The target is the small ribosomal subunit protein bS16 from Bacteroidota. Its site combines a largely hydrophobic patch, formed by L7, Y18, Y40, I49, I73 and F76, with basic residues such as R6, R9, R29 and R72 and the acidic D68.

Target sequence: MSAKIRLQRHGSKKRPFYFIVVADSRSPRDGKFIQKLGTYNPLTVPATIQLDRQKALEWLSKGATPTDTVRRILSFKGVLYLKHLLRGVKLGLFDDATAMEKFTKWSAEHDAQVRKRQEEASRQRRSRRPMPGRRPEKRAEGSGSEG

The starting design is a helical minibinder of 72 residues: SNKDEFLDFMEARGLDADDEDEYALGAIAFLTEELDDDAMDAFGELDDGDDDDDESIRRKFERVLEEKDANQ

Modelled complex:
């Protein structure tokens, strides 16, 4: 029995979103699955990805094969990098604490780059021409840690 | 063309079309928001298939866009 990790479409045509699921490779894409690992909502800006990294790692270690799109999501959320770091720990290249430090640093730099690009796109929309029907996203005061 | 529309879609959302991960996120979003179920199904079949020759998500998605252009 081979397991795949793939996106499963949910919601309606007006509110689509995706589950990131582990399913039998013979199951229909939008049918029964074994386990939900997270969600991907493409409608938010920036797109929202919720992913249980530990469960994803466990399934990868069991030989579950991600589709190309899921592999990119796993890469984007750092699961593949974390897998690489944990391999380094297993080989004795560094300990768990160092692996966690490397991952935290990567994650912070990654999030900053994503945020920078989103802010640049929002600034361009305001300075060129607005998108039809929707204004560029407003920035709240204290865009740091405040909601 | 749909490829031009996709690149505009990526720019409007601040997604880096040169980044393979962001390209994939944008491709899914574009298929979902701007195209139709036939395009998403066609892409899903390519994404779900076993690779005979290591075809990338870029080439799979571009194939879908080219087919949509040809049918317009």
């Amino acid at each position: 029995m081979s397991a795949k990790i793939r996106l499963q479409r949910h919601g309606s045509k007006k509110r689509p979103f995706y589950f990131i699921v582990v399913a039998d490779s013979r199951s229909p894409r939008d049918g029964k699955f074994i386990q939900k690992l997270g969600t991907y909502n493409p409608l938010t800006v920036p797109a929202t990805i919720q992913l249980d990294r530990q469960k994803a790692l466990e399934w990868l270690s069991k030989g579950a094969t991600p589709t190309d799109t899921v592999r990119r999501i796993l890469s984007f959320k750092g699961v593949l990098y974390l897998k690489h770091l944990l391999r380094g720990v297993k080989l004795g290249l560094f300990d768990d604490a160092t692996a966690m430090e490397k991952f935290t640093k990567w994650s912070a730099e990654h999030d900053a780059q994503v945020r920078k690009r989103q802010e640049e796109a929002s600034r361009q929309r305001r300075s060129r021409r607005p998108m039809p029907g929707r204004r560029p996203e407003k920035r709240a005061e204290g865009s740091g840690s405040e909601g | 063309s749909n490829k031009d529309e996709f690149l505009d879609f990526m720019e409007a959302r601040g997604l880096d079309a040169d980044d393979e991960d962001e390209y994939a996120l944008g491709a899914i979003a574009f298929l979902t928001e701007e195209l139709d179920d036939d395009a998403m199904d066609a892409f899903g079949e390519l994404d779900d298939g076993d690779d005979d020759d290591d075809e990338s998500i870029r080439r799979k998605f571009e194939r879908v866009l080219e087919e949509k252009d040809a049918n317009q």

All structures and binding outcomes described here are computed predictions, and none comes from an experiment.

At the start, the binder's second helix lays L25 and I28 on the hydrophobic patch, while its D21 forms a salt bridge with target R72 and hydrogen bonds with target S75 and F76. Acidic residues of the third helix pair with the target's basic side chains, and K60 in the fourth helix pairs with target D68.

The first mutant, E20K with A29H, is predicted to bind more weakly than the start. Both mutations lie in the second helix. H29 gains packing and a hydrogen bond to the backbone of target P42, but binder E33 leaves target L43 and binder D48 loses its salt bridge with target K4. K20 still rests against target R72, where a positive charge may be unwelcome.

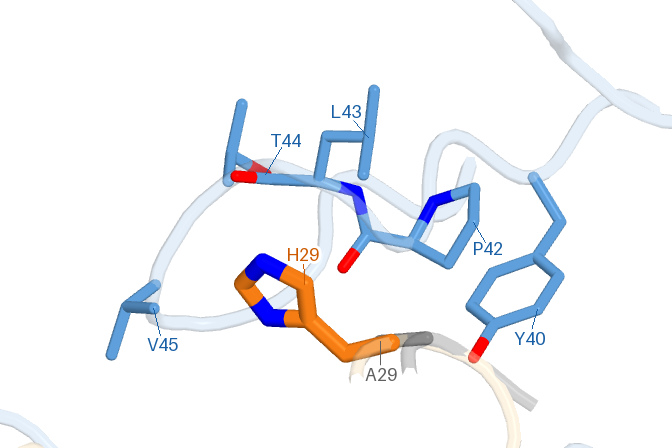
Binder mutation A29H beside target Y40, P42 and L43, with the old side chain in gray, the new one in orange and target residues in blue. Dashes in these pictures mark polar contacts in a single prediction; a bond that most other predictions lack is treated as absent in the text.

Combining D21E, L25A and E45Y gives a mutant expected to be a far weaker binder. It cannot be placed reliably on the target, so its contacts are unknown. The mutations alter the polar link to target R72 and S75, shrink a side chain on the hydrophobic patch and remove the charge paired with target R29; any of these could contribute.

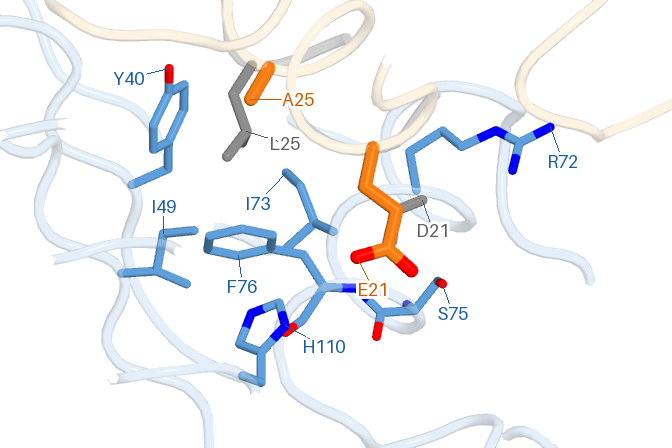
D21E and L25A, overlaid on the earlier design's pose, with target Y40, I49, R72, S75 and F76.

G44M with I57L is predicted to bind far more tightly. In the third helix, G44 only grazes target R29, whereas M44 packs against both R29 and L7. In the fourth, L57 keeps the isoleucine's contacts with target D68 and T69. Filling empty space with methionine is the likelier explanation, although neither mutation is tested alone. Both are carried forward in the working design.

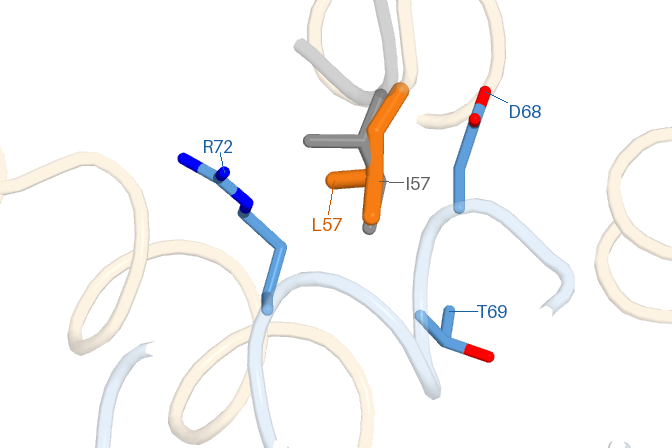
I57L beside target D68, T69 and R72.

Against this working design, R13N, I28V and E45A together are inferior by the score. In the first helix, N13 loses the arginine's hydrogen bond to the backbone of target P42, and A45 cannot form the salt bridge with target R29. V28 keeps the same packing partners, while binder F43 loses contact with target T69.

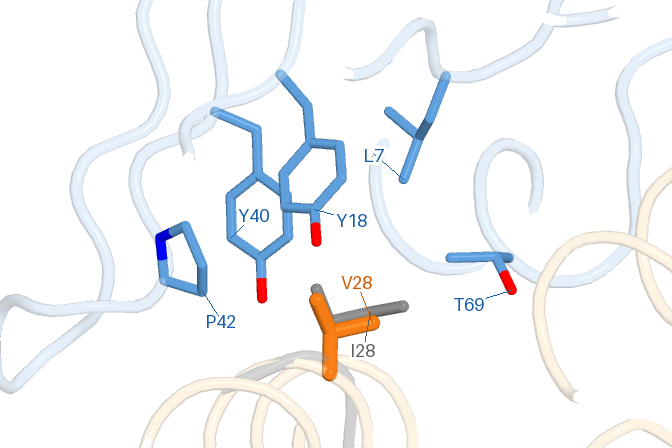
I28V among target L7, Y18, Y40, P42 and T69.

A mutant carrying E20P, L25F and E55D is predicted to destabilize the complex. F25 stays on the hydrophobic patch but loses the backbone hydrogen bond to target Y40, and binder D21 loses its hydrogen bonds to target S75 and F76. P20 has little contact with target R72 and may strain its helix. D55, in a loop, makes no lasting contact.

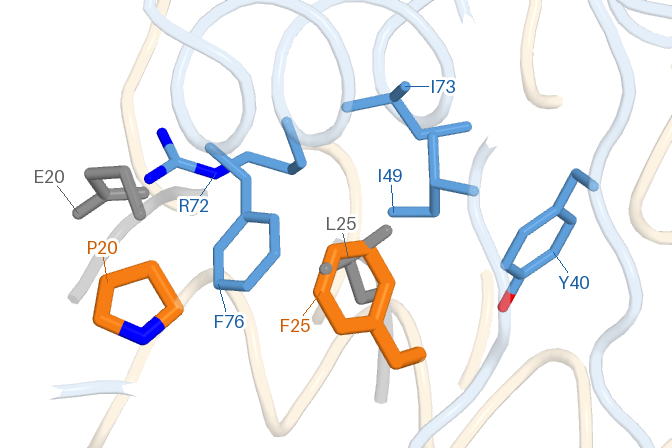
L25F and E20P with target Y40, I49, R72 and F76.

When L25F comes with D16E and E20R, the mutant is predicted to bind far worse. The ring reaches target A47 and I73, yet the same hydrogen bonds from binder positions 21 and 25 disappear. In addition, R20 brings a like charge close to target R72, and loop residue E16 largely withdraws from target R117.

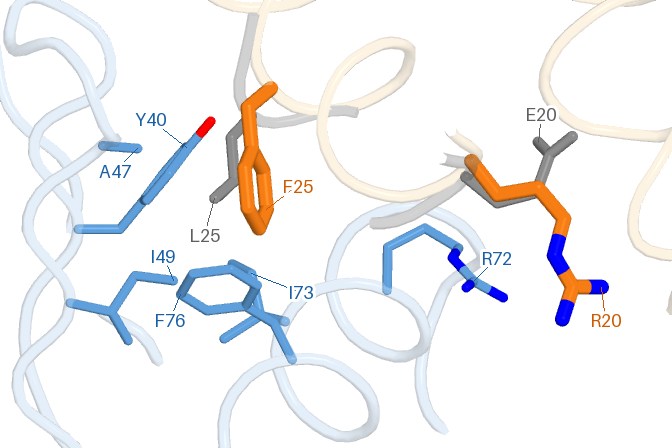
L25F and E20R with target Y40, A47, R72, I73 and F76.

L25F, E33D and D48E together are far inferior by the score. D33 packs against target L43 and E48 forms a salt bridge with target R6, but position 25 again loses its hydrogen bond to target Y40, and binder D21 its bond to the backbone of target F76. These recurring losses suggest that phenylalanine is too bulky for the second helix to seat properly.

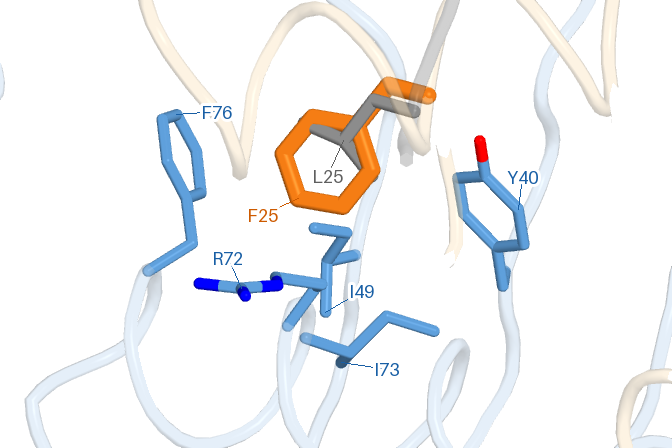
L25F among target Y40, I49, R72, I73 and F76.

The pair A24Q and M40E is predicted to destabilize the complex greatly. Q24 lies against target R72, as the alanine does. E40, in the third helix, gains a salt bridge with target R9 and a hydrogen bond to target Y18, while binder D41 loses its own bridge to R9. The new charge may merely displace an existing partner, and burying either polar side chain could be costly.

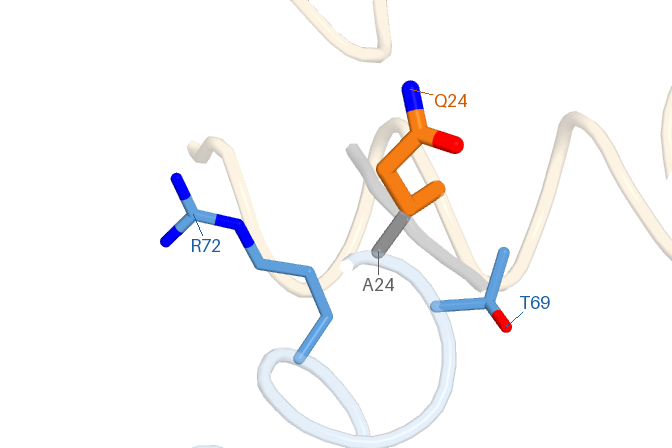
A24Q beside target T69 and R72.

With G14E, F43V and E45D, the design is expected to be a much weaker binder. Loop residue G14 forms a backbone hydrogen bond with target R117; E14 loses it and sits near the like charge of target E120. The smaller V43 no longer reaches target T69. D45 preserves the salt bridge with target R29, making the other mutations the likelier causes.

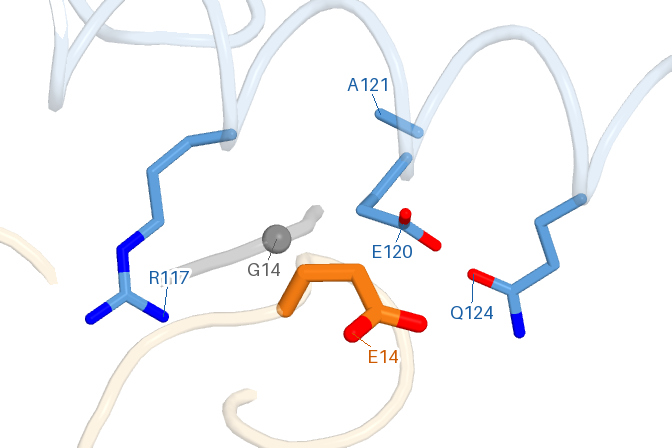
G14E near target R117, E120, A121 and Q124.

Binding is predicted to be far weaker for the mutant E20I, D21A and K60E, for which no dependable bound arrangement emerges. Alanine cannot make the side-chain bonds of D21 with target R72, S75 and F76. E60 reverses the charge paired with target D68, and I20 removes an acid beside target R72.

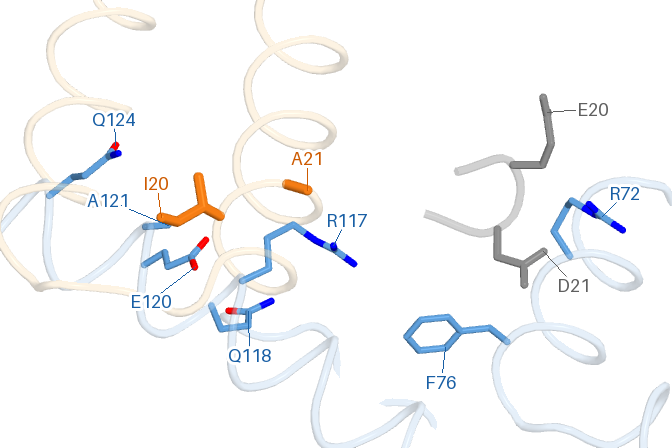
D21A and E20I, overlaid on the earlier design's pose, with target R72, F76 and R117.

L15Y, E20D and T32N are predicted to stabilize the complex. In the second helix, N32 keeps the threonine's hydrogen bond to target Y18 and now packs against that ring, giving up target P42 and L43. Binder M44 also reaches Y18. Loop residue Y15 brushes target A47 and Q118, whereas leucine makes no lasting contact, and D20 stays against target R72. Closer packing around Y18 may explain the gain. All three mutations join the working design.

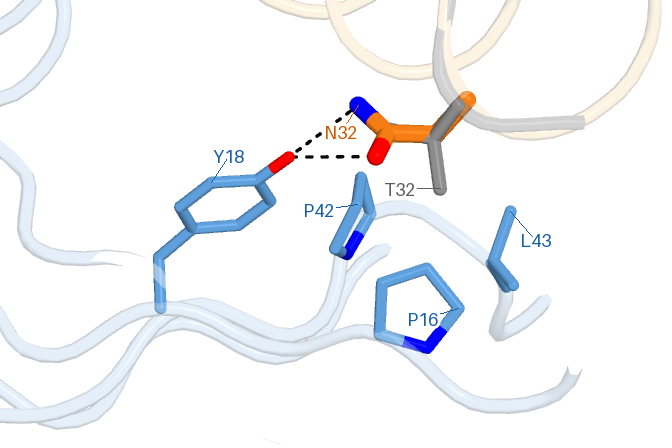
T32N among target P16, Y18, P42 and L43.

Adding A12D, L25I and E33Q yields a mutant predicted to bind better. I25 packs less against target Y40 but keeps its backbone hydrogen bond there and its contacts with target I49 and F76. D12 meets target R125 as alanine does, now with a complementary charge, while Q33 eases away from target L43. Binder Y15 settles against target P46 and bonds to the A47 backbone, and binder G14 bonds to target Q118. This better seated loop may account for the improvement, and the mutant becomes the working design.

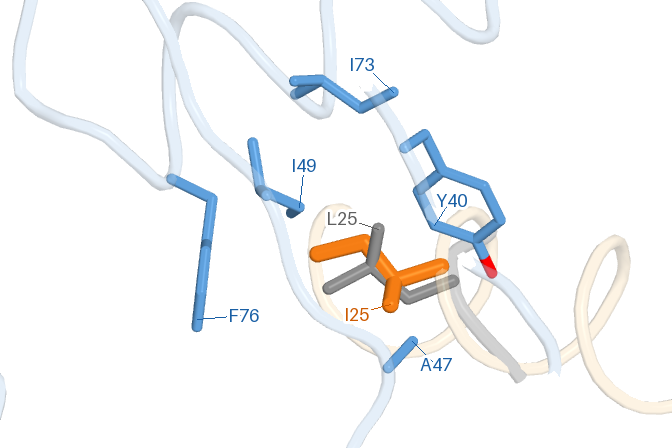
L25I among target Y40, A47, I49, I73 and F76.

I28V with N32S is predicted to bind about as well as the working design, which stays unchanged. V28 trades target T69 for L7 and Y18, while S32 loses the asparagine's packing and hydrogen bond with target Y18. The gains and losses may offset each other.

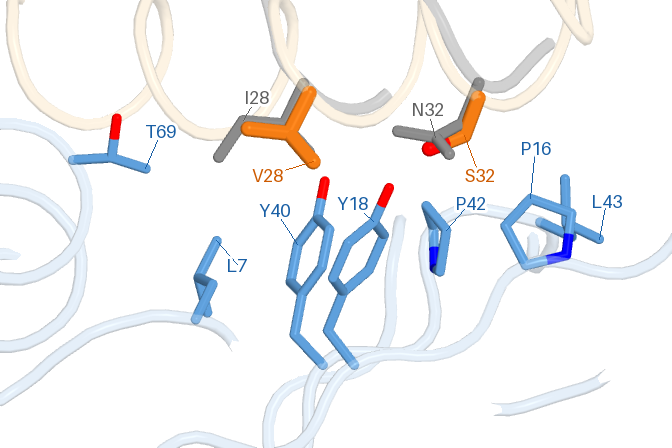
N32S and I28V with target L7, P16, Y18, Y40 and P42.

The mutant A17V, I28V and E45A is roughly level by the score and is not adopted. Loop position 17 stays off the target, V28 keeps only target Y40, and A45 gives up the salt bridge with target R29. Tolerance of I28V and E45A here points to R13N as the earlier liability, although the surrounding design has since changed.

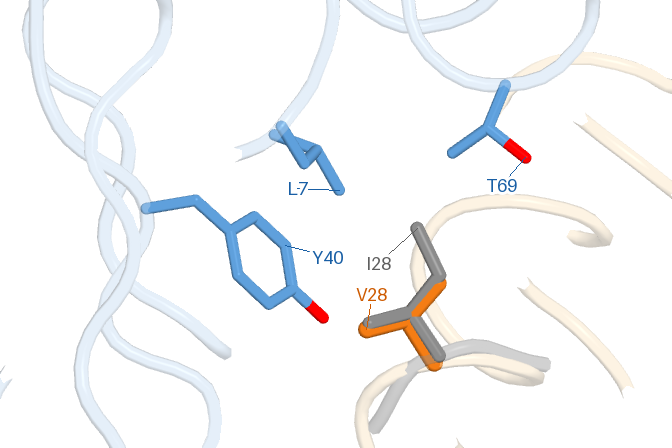
I28V beside target L7, Y40 and T69.

Introducing Y15E, L57M and K60R is predicted to make binding much worse, and the mutant's position on the target is uncertain. Y15E removes the ring that lies against target P46. The other mutations preserve chemical character but change shape beside target D68. Without new contacts to inspect, the cause remains unresolved.

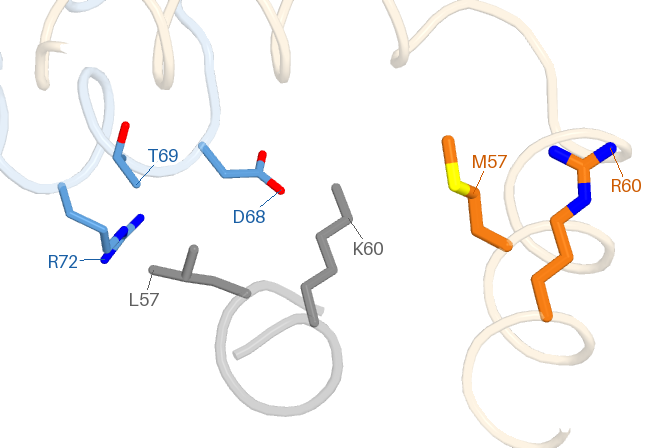
L57M and K60R, overlaid on the earlier design's pose, with target D68, T69 and R72.

I25M, N32R and D51T produce a design expected to be a far weaker binder. R32 abandons target Y18 and bonds to the backbone of target K14, bringing a long, positive side chain to an already basic region. M25 exchanges packing with target I49 for Y40, and binder Y15 leaves target P46. Loop position 51 makes no lasting contact before or after.

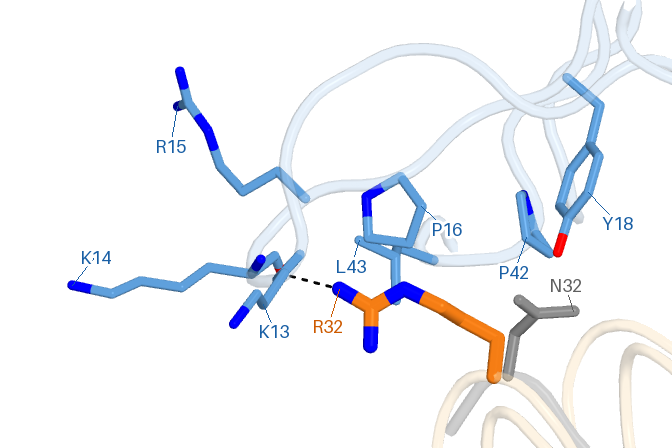
N32R near target K13, K14, R15, P16 and Y18.

The best design overall carries A12D, L15Y, E20D, L25I, T32N, E33Q, G44M and I57L. It has a confidently modelled interface and is predicted to bind far more tightly than the start.

Final sequence: SNKDEFLDFMEDRGYDADDDDEYAIGAIAFLNQELDDDAMDAFMELDDGDDDDDESLRRKFERVLEEKDANQ

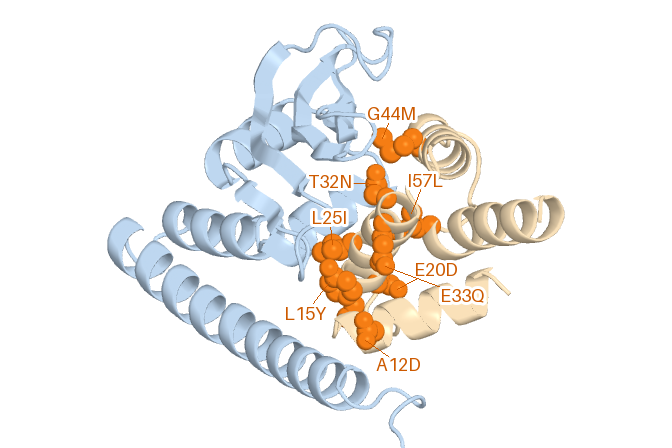
The whole final complex, with the target in pale blue, the binder in pale orange and side chains that differ from the start as orange spheres.

For this target, the predictions favor an aliphatic core on the binder: isoleucine or leucine at 25 against target I49 and F76, isoleucine or valine at 28 against target Y40, and methionine at 44 against target L7 and R29. Around it, they favor a compact hydrogen-bonding residue at 32 facing target Y18, phenylalanine at 43 against target T69, and the binder's R13, G14 and Y15 near target V45 to A47 and Q118. The favored designs also keep complementary charges, with binder D21 at target R72, binder D37 at target R9 and binder K60 at target D68, while binder D47 bonds to target T67 through T69. The salt bridge from binder E45 appears dispensable.

The predictions disfavor mutants with phenylalanine or alanine at binder position 25, a replacement for D21, a positive charge at 20 or 32, or glutamate at 14, 15, 40 or 60. Because every mutant combines several mutations, these preferences for single positions remain inferences.